A tryptophan on an exposed helix is the landmark of this site on a probable bacterial 6-oxopurine nucleoside phosphorylase, and all three CDR loops of a designed nanobody gather around it. Every structure here is a computed model, and every binding outcome is a prediction drawn from those models rather than a measurement.

The target: MLGLITGSGFYDLPGVTDRRTPVLDTPYGPVELTLGTWNNCPVAFLPRHGSGHSVPPQRINYRANLWALHDVGARAVLATAVSGGINPSYANGTLVLIDQFVDQTSGRADTFFDDEVRHTDMTEPYDPDLRGILRHVADEEGLAVVDGGTYVCANGPRFETPAEIRMYAGFGGDLVGMTGYPEVALARELALPYASVGVVSNPAAGLGDVELTLDEIWQVLAIAADPVARLLGGAATVLGARWVQG

The starting nanobody: EVQLLESGGGEVQPGGSLRLSCAASGFTLSDNVNSWYRQAPGKQREWVSTIFPSGNTNYAESVKGRFTISRDNAKNTLYLQMSSLRAEDTAVYYCATLDAEIVLRLNDFAFYWGQGTLVTVKP

Predicted starting complex, target first:
Amino acid sequence: MLGLITGSGFYDLPGVTDRRTPVLDTPYGPVELTLGTWNNCPVAFLPRHGSGHSVPPQRINYRANLWALHDVGARAVLATAVSGGINPSYANGTLVLIDQFVDQTSGRADTFFDDEVRHTDMTEPYDPDLRGILRHVADEEGLAVVDGGTYVCANGPRFETPAEIRMYAGFGGDLVGMTGYPEVALARELALPYASVGVVSNPAAGLGDVELTLDEIWQVLAIAADPVARLLGGAATVLGARWVQG
Amino acid sequence: EVQLLESGGGEVQPGGSLRLSCAASGFTLSDNVNSWYRQAPGKQREWVSTIFPSGNTNYAESVKGRFTISRDNAKNTLYLQMSSLRAEDTAVYYCATLDAEIVLRLNDFAFYWGQGTLVTVKP
């Protein structure tokens, strides 16, 4: 089963069949999933902000989310991350196969190991095999992606200041969002392969030559939606075929 | 439950007209970003047109002056008026909605697709 974590509820994508919406009880709270079959791959869609789409980034129950995906038998997780561009080569609409993170959050419950001592390896927090699959899908679909980039996770809910963005650039940040941490770290604690597609919607605070209007930002995301769906659906095809063998 | 249901596709002669409809349920179209996409046989899906919460519109260059996007807020329905149709307009047409509140308030990505309606322009 492939876990899919997105910013909203289930996309009604062509080819998703056998839909059902169970609520799972986890030690960290209940989670509603949308289960189905996409491109002959069993999938679990998880709306990161809850089924009501109301939970802000700093209040998401990340532990419940990753536990629920693990408990239903997810063998890999793919996520999306709407982001501001820090790297000056990231045009609006750039898709990034994220390979590193920097945590700038505070107060998020970010481990399953409160009662036992475990030091999880974070050298390659985004799974190299999943990133390789996404790269392959991008090549087959004729999609431009950036292979590798450092995702800075800000706490939210406020946007970052230009001074904060300069600091992030100073320590090697390429893009900034609010939802990638502790999602990636919790997946690693569960030995659950995780990868994320960063979607650059606009330049980060204080960057860019001209400030985008709301309509322009929305247009960038509207155009990006199909390439993102093709990346995730193509990965489901590859993983589904691989997992049928065993 | 969010649903988008397209209708109005069919066969038409070159130079003809069609009006596509997309009925929405489970959310309010006028609060969100509404778009049409199309996928010709053997080709990648391409963006066609968008109408924003402001009422502003935008069009792909290939359809400017021939297609008009609109919505009826009372019926919660999105439209695409297509005129001067050409063979290269033959495609499955999809409506889609980007949740503007999720983007702005939650800094995240939320997109819903319809199932599509076929438009065939005869040679």

That landmark is the target's Trp218. The nanobody's framework lies against the same helix, while its CDR3 reaches on to the target loops carrying Gly7, Arg48 and His49. Each step makes one change to the parent sequence, meaning the best design so far.

The first change is F109W, in CDR3, and the variant is predicted to be a better binder than the parent sequence. Phe109 rests against the target's Val82, Leu221 and Ala225. Tryptophan keeps those neighbors, adds Phe10, Thr80, Val199, Ala224 and Val228, and trades a backbone hydrogen bond with Gly7 for a hydrogen bond to Thr80. The larger ring probably fills this mostly hydrophobic pocket more completely. F109W is carried forward.

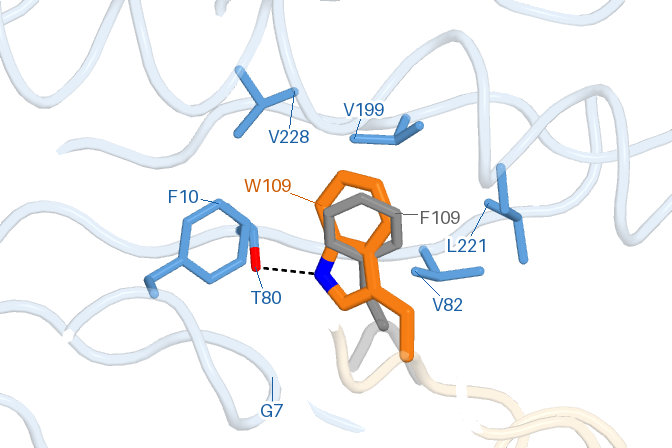
F109W, with the old side chain in gray, the new one in orange, and target residues including Phe10, Thr80 and Val82 in blue. Each close-up shows one of several predicted models, with close polar atoms joined by dashes; a bond that most other predictions lack is treated as absent in the text.

Next comes V33F, in CDR1, and the modeled result is a far looser binder. Both side chains touch the target's Trp218, but contacts shift elsewhere, and the binder's Asn56 loses its hydrogen bond to the target's Asp215. The extra bulk may unsettle the surrounding fit, and valine stays.

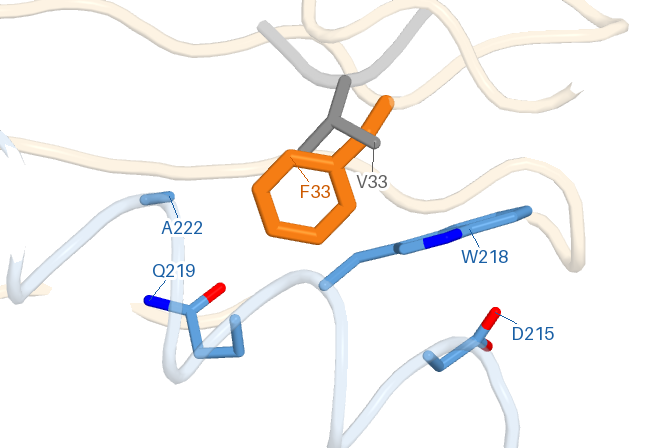
V33F beside the target's Asp215, Trp218 and Gln219.

With F52G, in CDR2, predicted binding deteriorates relative to the parent sequence. Phe52 covers the target's Asp215, Trp218 and Gln219, whereas glycine leaves Trp218 and only grazes the other two. Neighboring binder residues pick up contacts, apparently too little to replace a broad aromatic face.

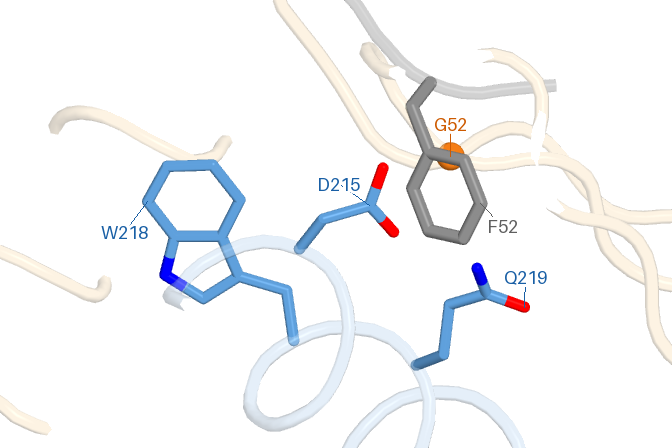
F52G opposite the target's Asp215, Trp218 and Gln219.

For predicted binding, the CDR3 change L106I is detrimental. Leucine lies across the target's His49, His53 and Pro56, while isoleucine reaches only His49. The two are equal in size, so branching closer to the backbone is the likely problem.

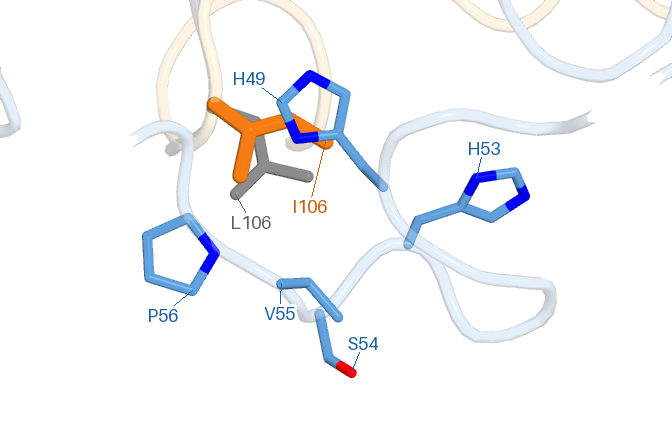
L106I near the target's His49, His53 and Pro56.

Placed in the parent sequence, L104Q is predicted to be highly unfavorable. This CDR3 leucine spans the target's Leu214 and Trp218. Glutamine holds only Leu214, and the binder's Trp109 loses its hydrogen bond to the target's Thr80. A polar amide is presumably a poor match for this greasy patch.

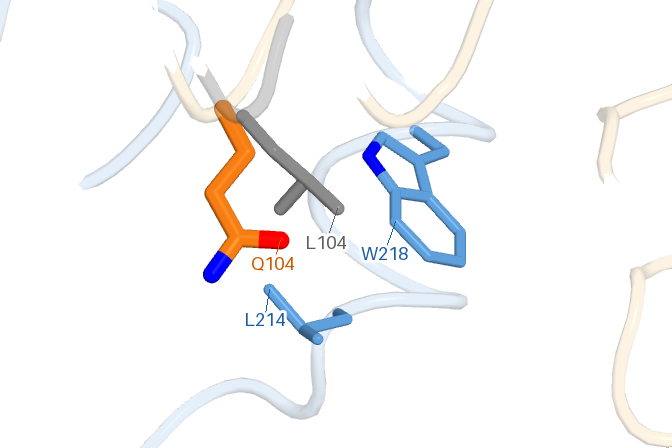
L104Q with the target's Leu214 and Trp218.

The W109R variant is computed to be a far worse binder than the parent sequence. Where tryptophan nestles among the target's Phe10, Val82 and Val199, arginine cannot be placed reliably. That leaves no contacts to interpret, though burying a charge among nonpolar side chains is generally costly.

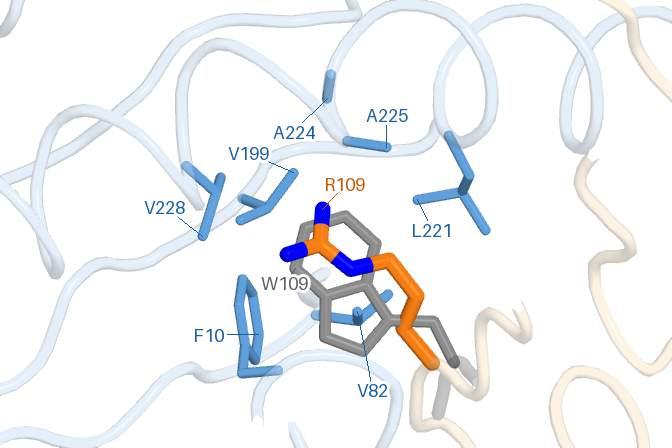
W109R with the target's Phe10, Val82, Val199 and Leu221.

The next step tests S54Y, in CDR2, and yields a much looser binder in the prediction. In the current parent sequence, the binder's Ser54 just brushes the target's Asp215. Tyrosine finds no lasting partner, and the binder's Phe111 slips off the target's Leu221 and Ala222. The local contacts do not explain so large a drop.

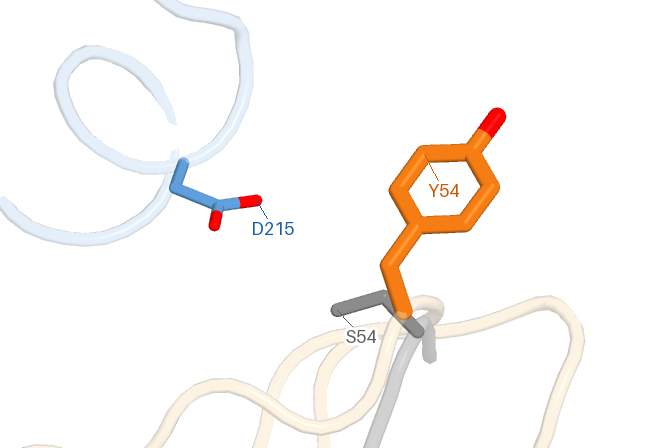
S54Y and the target's Asp215.

With W109S, expected binding weakens. Serine makes a backbone hydrogen bond with the target's Ser8 but gives up all of tryptophan's packing, and the binder's Phe111 loses contacts too. Leaving the pocket empty probably accounts for the loss, and Trp109 remains.

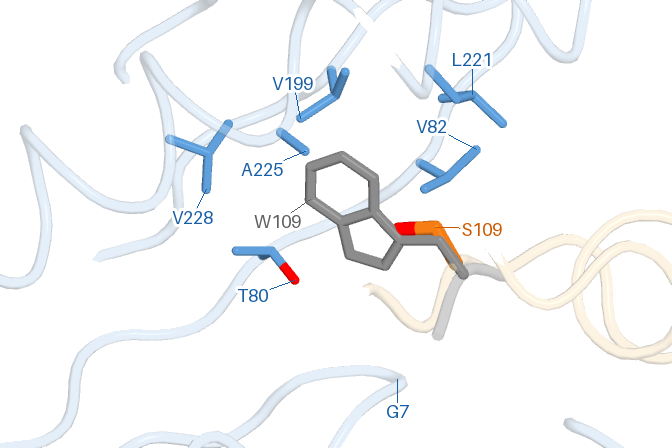
W109S with the target's Thr80, Val82, Val199 and Leu221.

One position earlier in CDR3, D108N is strongly detrimental to modeled binding. Asp108 forms a salt bridge with the target's Arg48 and both touches and hydrogen-bonds to His49. Asparagine preserves the His49 contacts but loses the salt bridge, and neighboring Trp109 loses its bond to the target's Thr80. With the shape nearly unchanged, the missing charge is the likely cause.

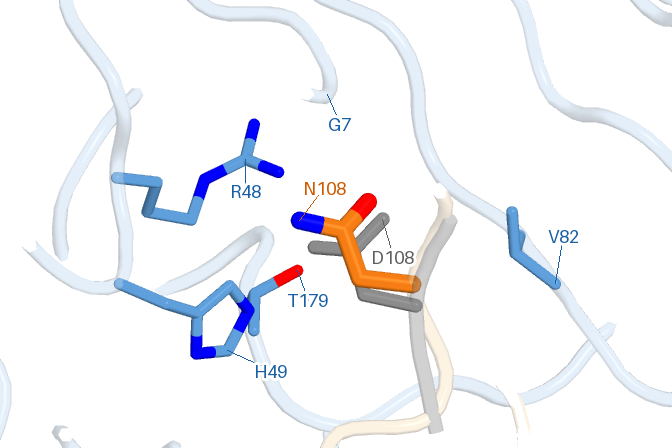
D108N beside the target's Arg48 and His49.

Back in CDR2, S54E is predicted to be unfavorable. In place of serine's light touch, glutamate sets a negative charge close to the target's Asp215, and the two carboxylates probably repel each other.

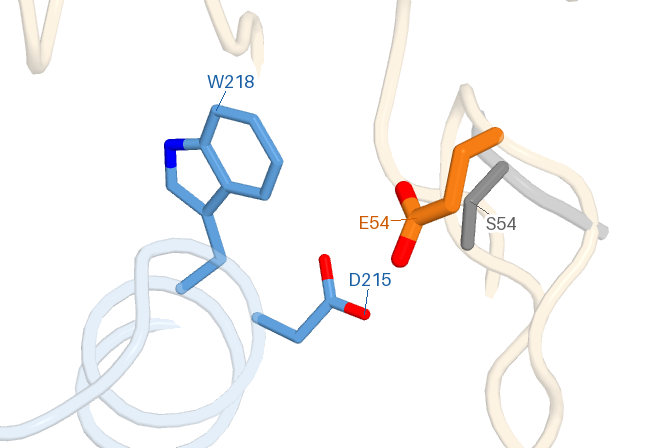
S54E near the target's Asp215 and Trp218.

The D108A variant is modeled as a far worse binder than the parent sequence. Alanine still touches the target's His49, but the hydrogen bond there and the Arg48 salt bridge vanish, as does the bond from the binder's Trp109 to the target's Thr80. Both neutral replacements thus point to a need for the charge.

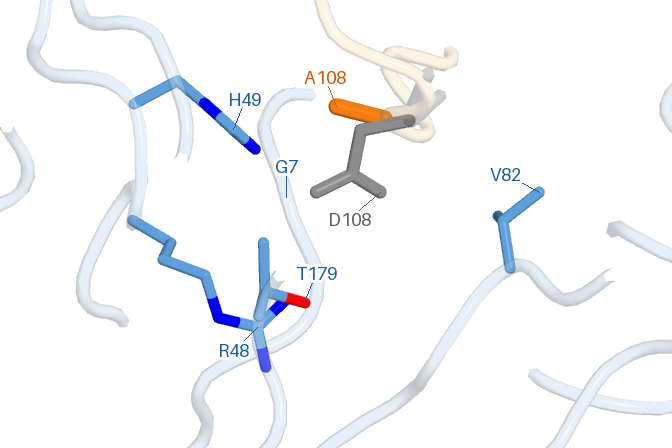
D108A with the target's Arg48 and His49.

Now L106D is evaluated, and the result is predicted to bind about as tightly as the parent sequence. Aspartate keeps the target's His49, swaps Pro56 for Pro57, and hydrogen-bonds to His53 instead of leaning on it. The polar bond may offset the lost packing. With no clear gain, leucine stays.

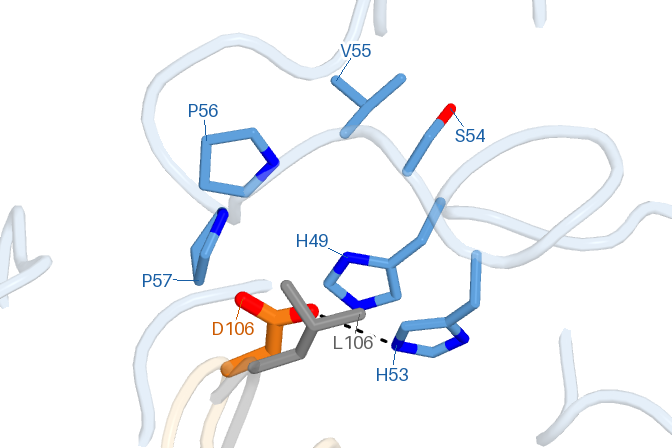
L106D along the target's His49, His53, Pro56 and Pro57.

With L106Y, computed binding declines. Tyrosine keeps leucine's partners, adds the target's Ser54 and Val55, and hydrogen-bonds to the His53 backbone. These richer contacts do not explain the result, although the binder's Phe111 does lose touch with the target's Leu221, as it also does with L106D.

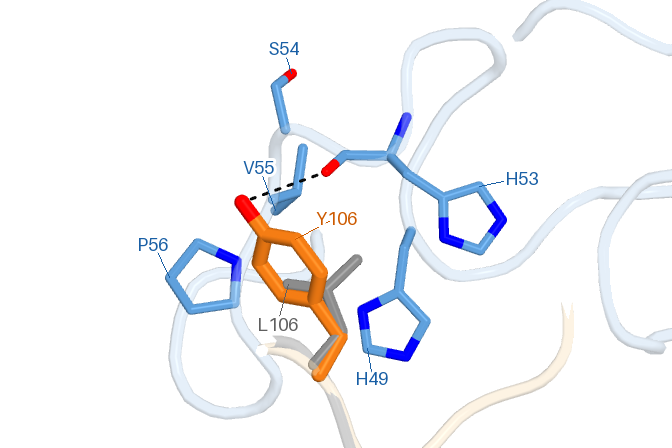
L106Y along the target's His49, His53, Ser54, Val55 and Pro56.

Elsewhere in CDR3, A100P is detrimental to predicted binding. Proline touches the target's Trp218 just as alanine does, but the binder's Val103 and Leu104 both come away from that ring, and Leu104 also leaves the target's Leu214. Proline's constrained backbone may reshape the loop.

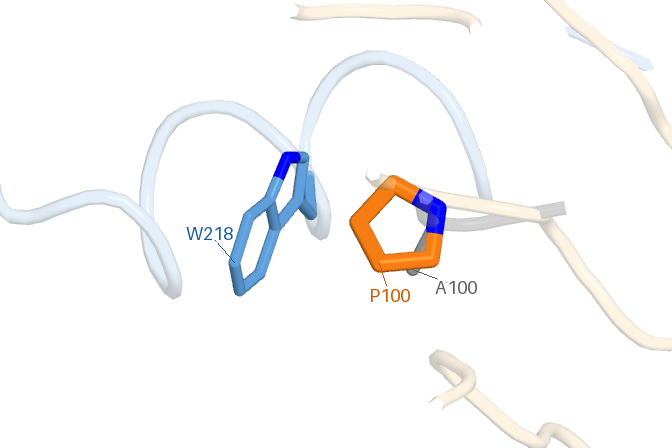
A100P against the target's Trp218.

Introduced into the parent sequence, V33K is expected to be very unfavorable to binding. Valine sits against the target's Trp218, while lysine has no dependable position in the model. Taken with V33F, this suggests a spot suited to a compact, nonpolar side chain.

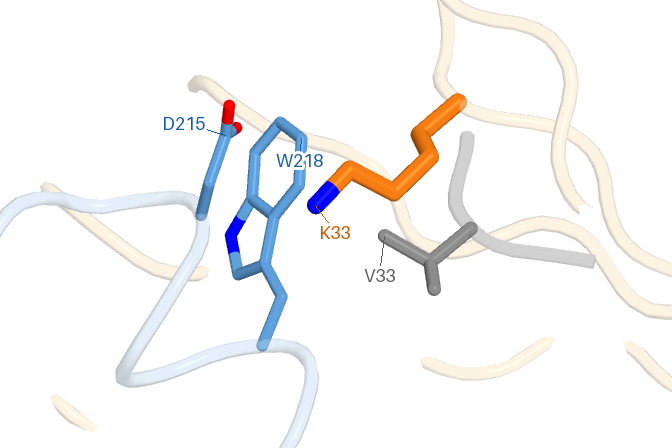
V33K with the target's Asp215 and Trp218.

The V103W variant is predicted to be a better binder than the parent sequence. This CDR3 valine touches the target's Trp218 and Leu221. Tryptophan keeps Leu221, extends to Phe159, Leu214 and Ile217, and hydrogen-bonds to Ser201. Binder positions 103 and 104 give up Trp218 and Ile102 leaves the target's His53, but Ala100 gains a backbone hydrogen bond to Trp218. Once again, an indole seems to suit a hydrophobic recess containing a polar partner. V103W joins F109W in the parent sequence.

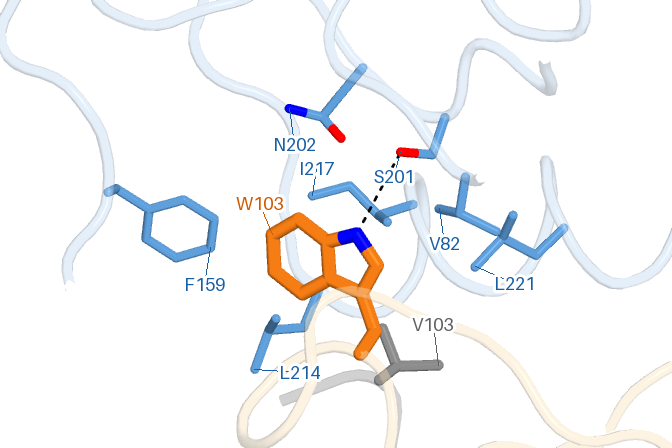
V103W among the target's Phe159, Ser201, Leu214, Ile217 and Leu221.

On this new background comes A100F, and the modeled binder is far looser. Phenylalanine touches the target's Leu214 as well as Trp218, but alanine's backbone hydrogen bond is gone, and the binder's Trp103 and Leu104 both lose Leu214. The ring probably crowds out its own neighbors, and alanine is kept.

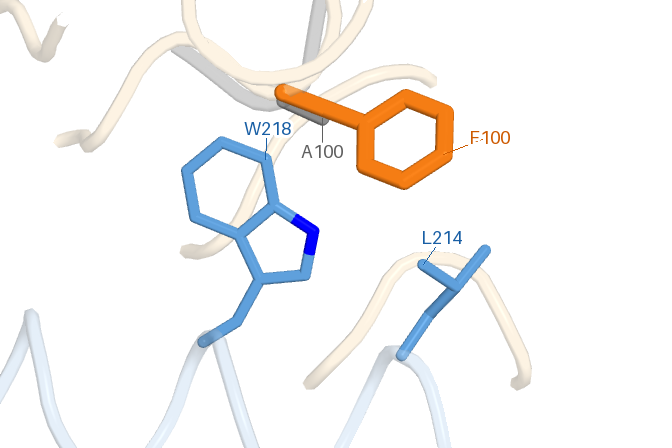
A100F beside the target's Leu214 and Trp218.

The best design overall is V103W/F109W, which has a confidently modeled interface and is predicted to bind far better than the starting nanobody.

Its sequence: EVQLLESGGGEVQPGGSLRLSCAASGFTLSDNVNSWYRQAPGKQREWVSTIFPSGNTNYAESVKGRFTISRDNAKNTLYLQMSSLRAEDTAVYYCATLDAEIWLRLNDWAFYWGQGTLVTVKP

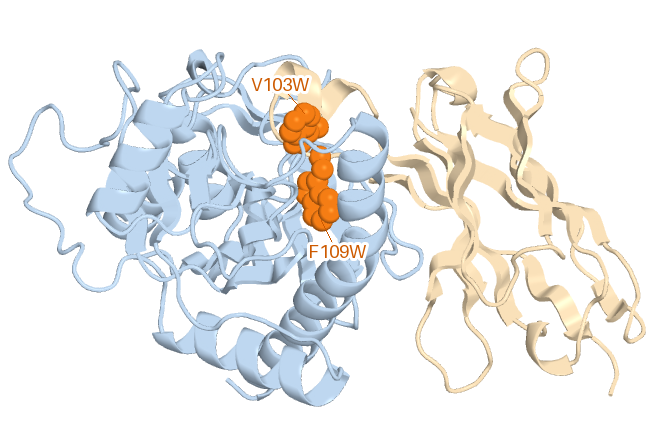
The final complex, with the target in pale blue, the binder in pale orange and the V103W/F109W side chains as orange spheres.

Against this target, the predictions favor two large aromatic anchors in CDR3, each able to make a hydrogen bond: Trp109 in the pocket around the target's Thr80 and Val82, and Trp103 beside its Phe159 and Ser201. They also favor a negative charge at binder position 108, facing the target's Arg48. Around the target's Leu214 and Trp218, the preferred binder residues are aromatic Phe52, hydrophobic Leu104, and compact Val33 and Ala100. Position 106 accepts leucine or aspartate, but does less well with isoleucine or tyrosine.

The models argue against bulk at binder positions 33, 54 and 100, proline at 100, a polar amide at 104, and an acid next to the target's Asp215. They likewise disfavor positive charge at 33 or 109, neutralizing 108, and stripping away the rings at 52 or 109.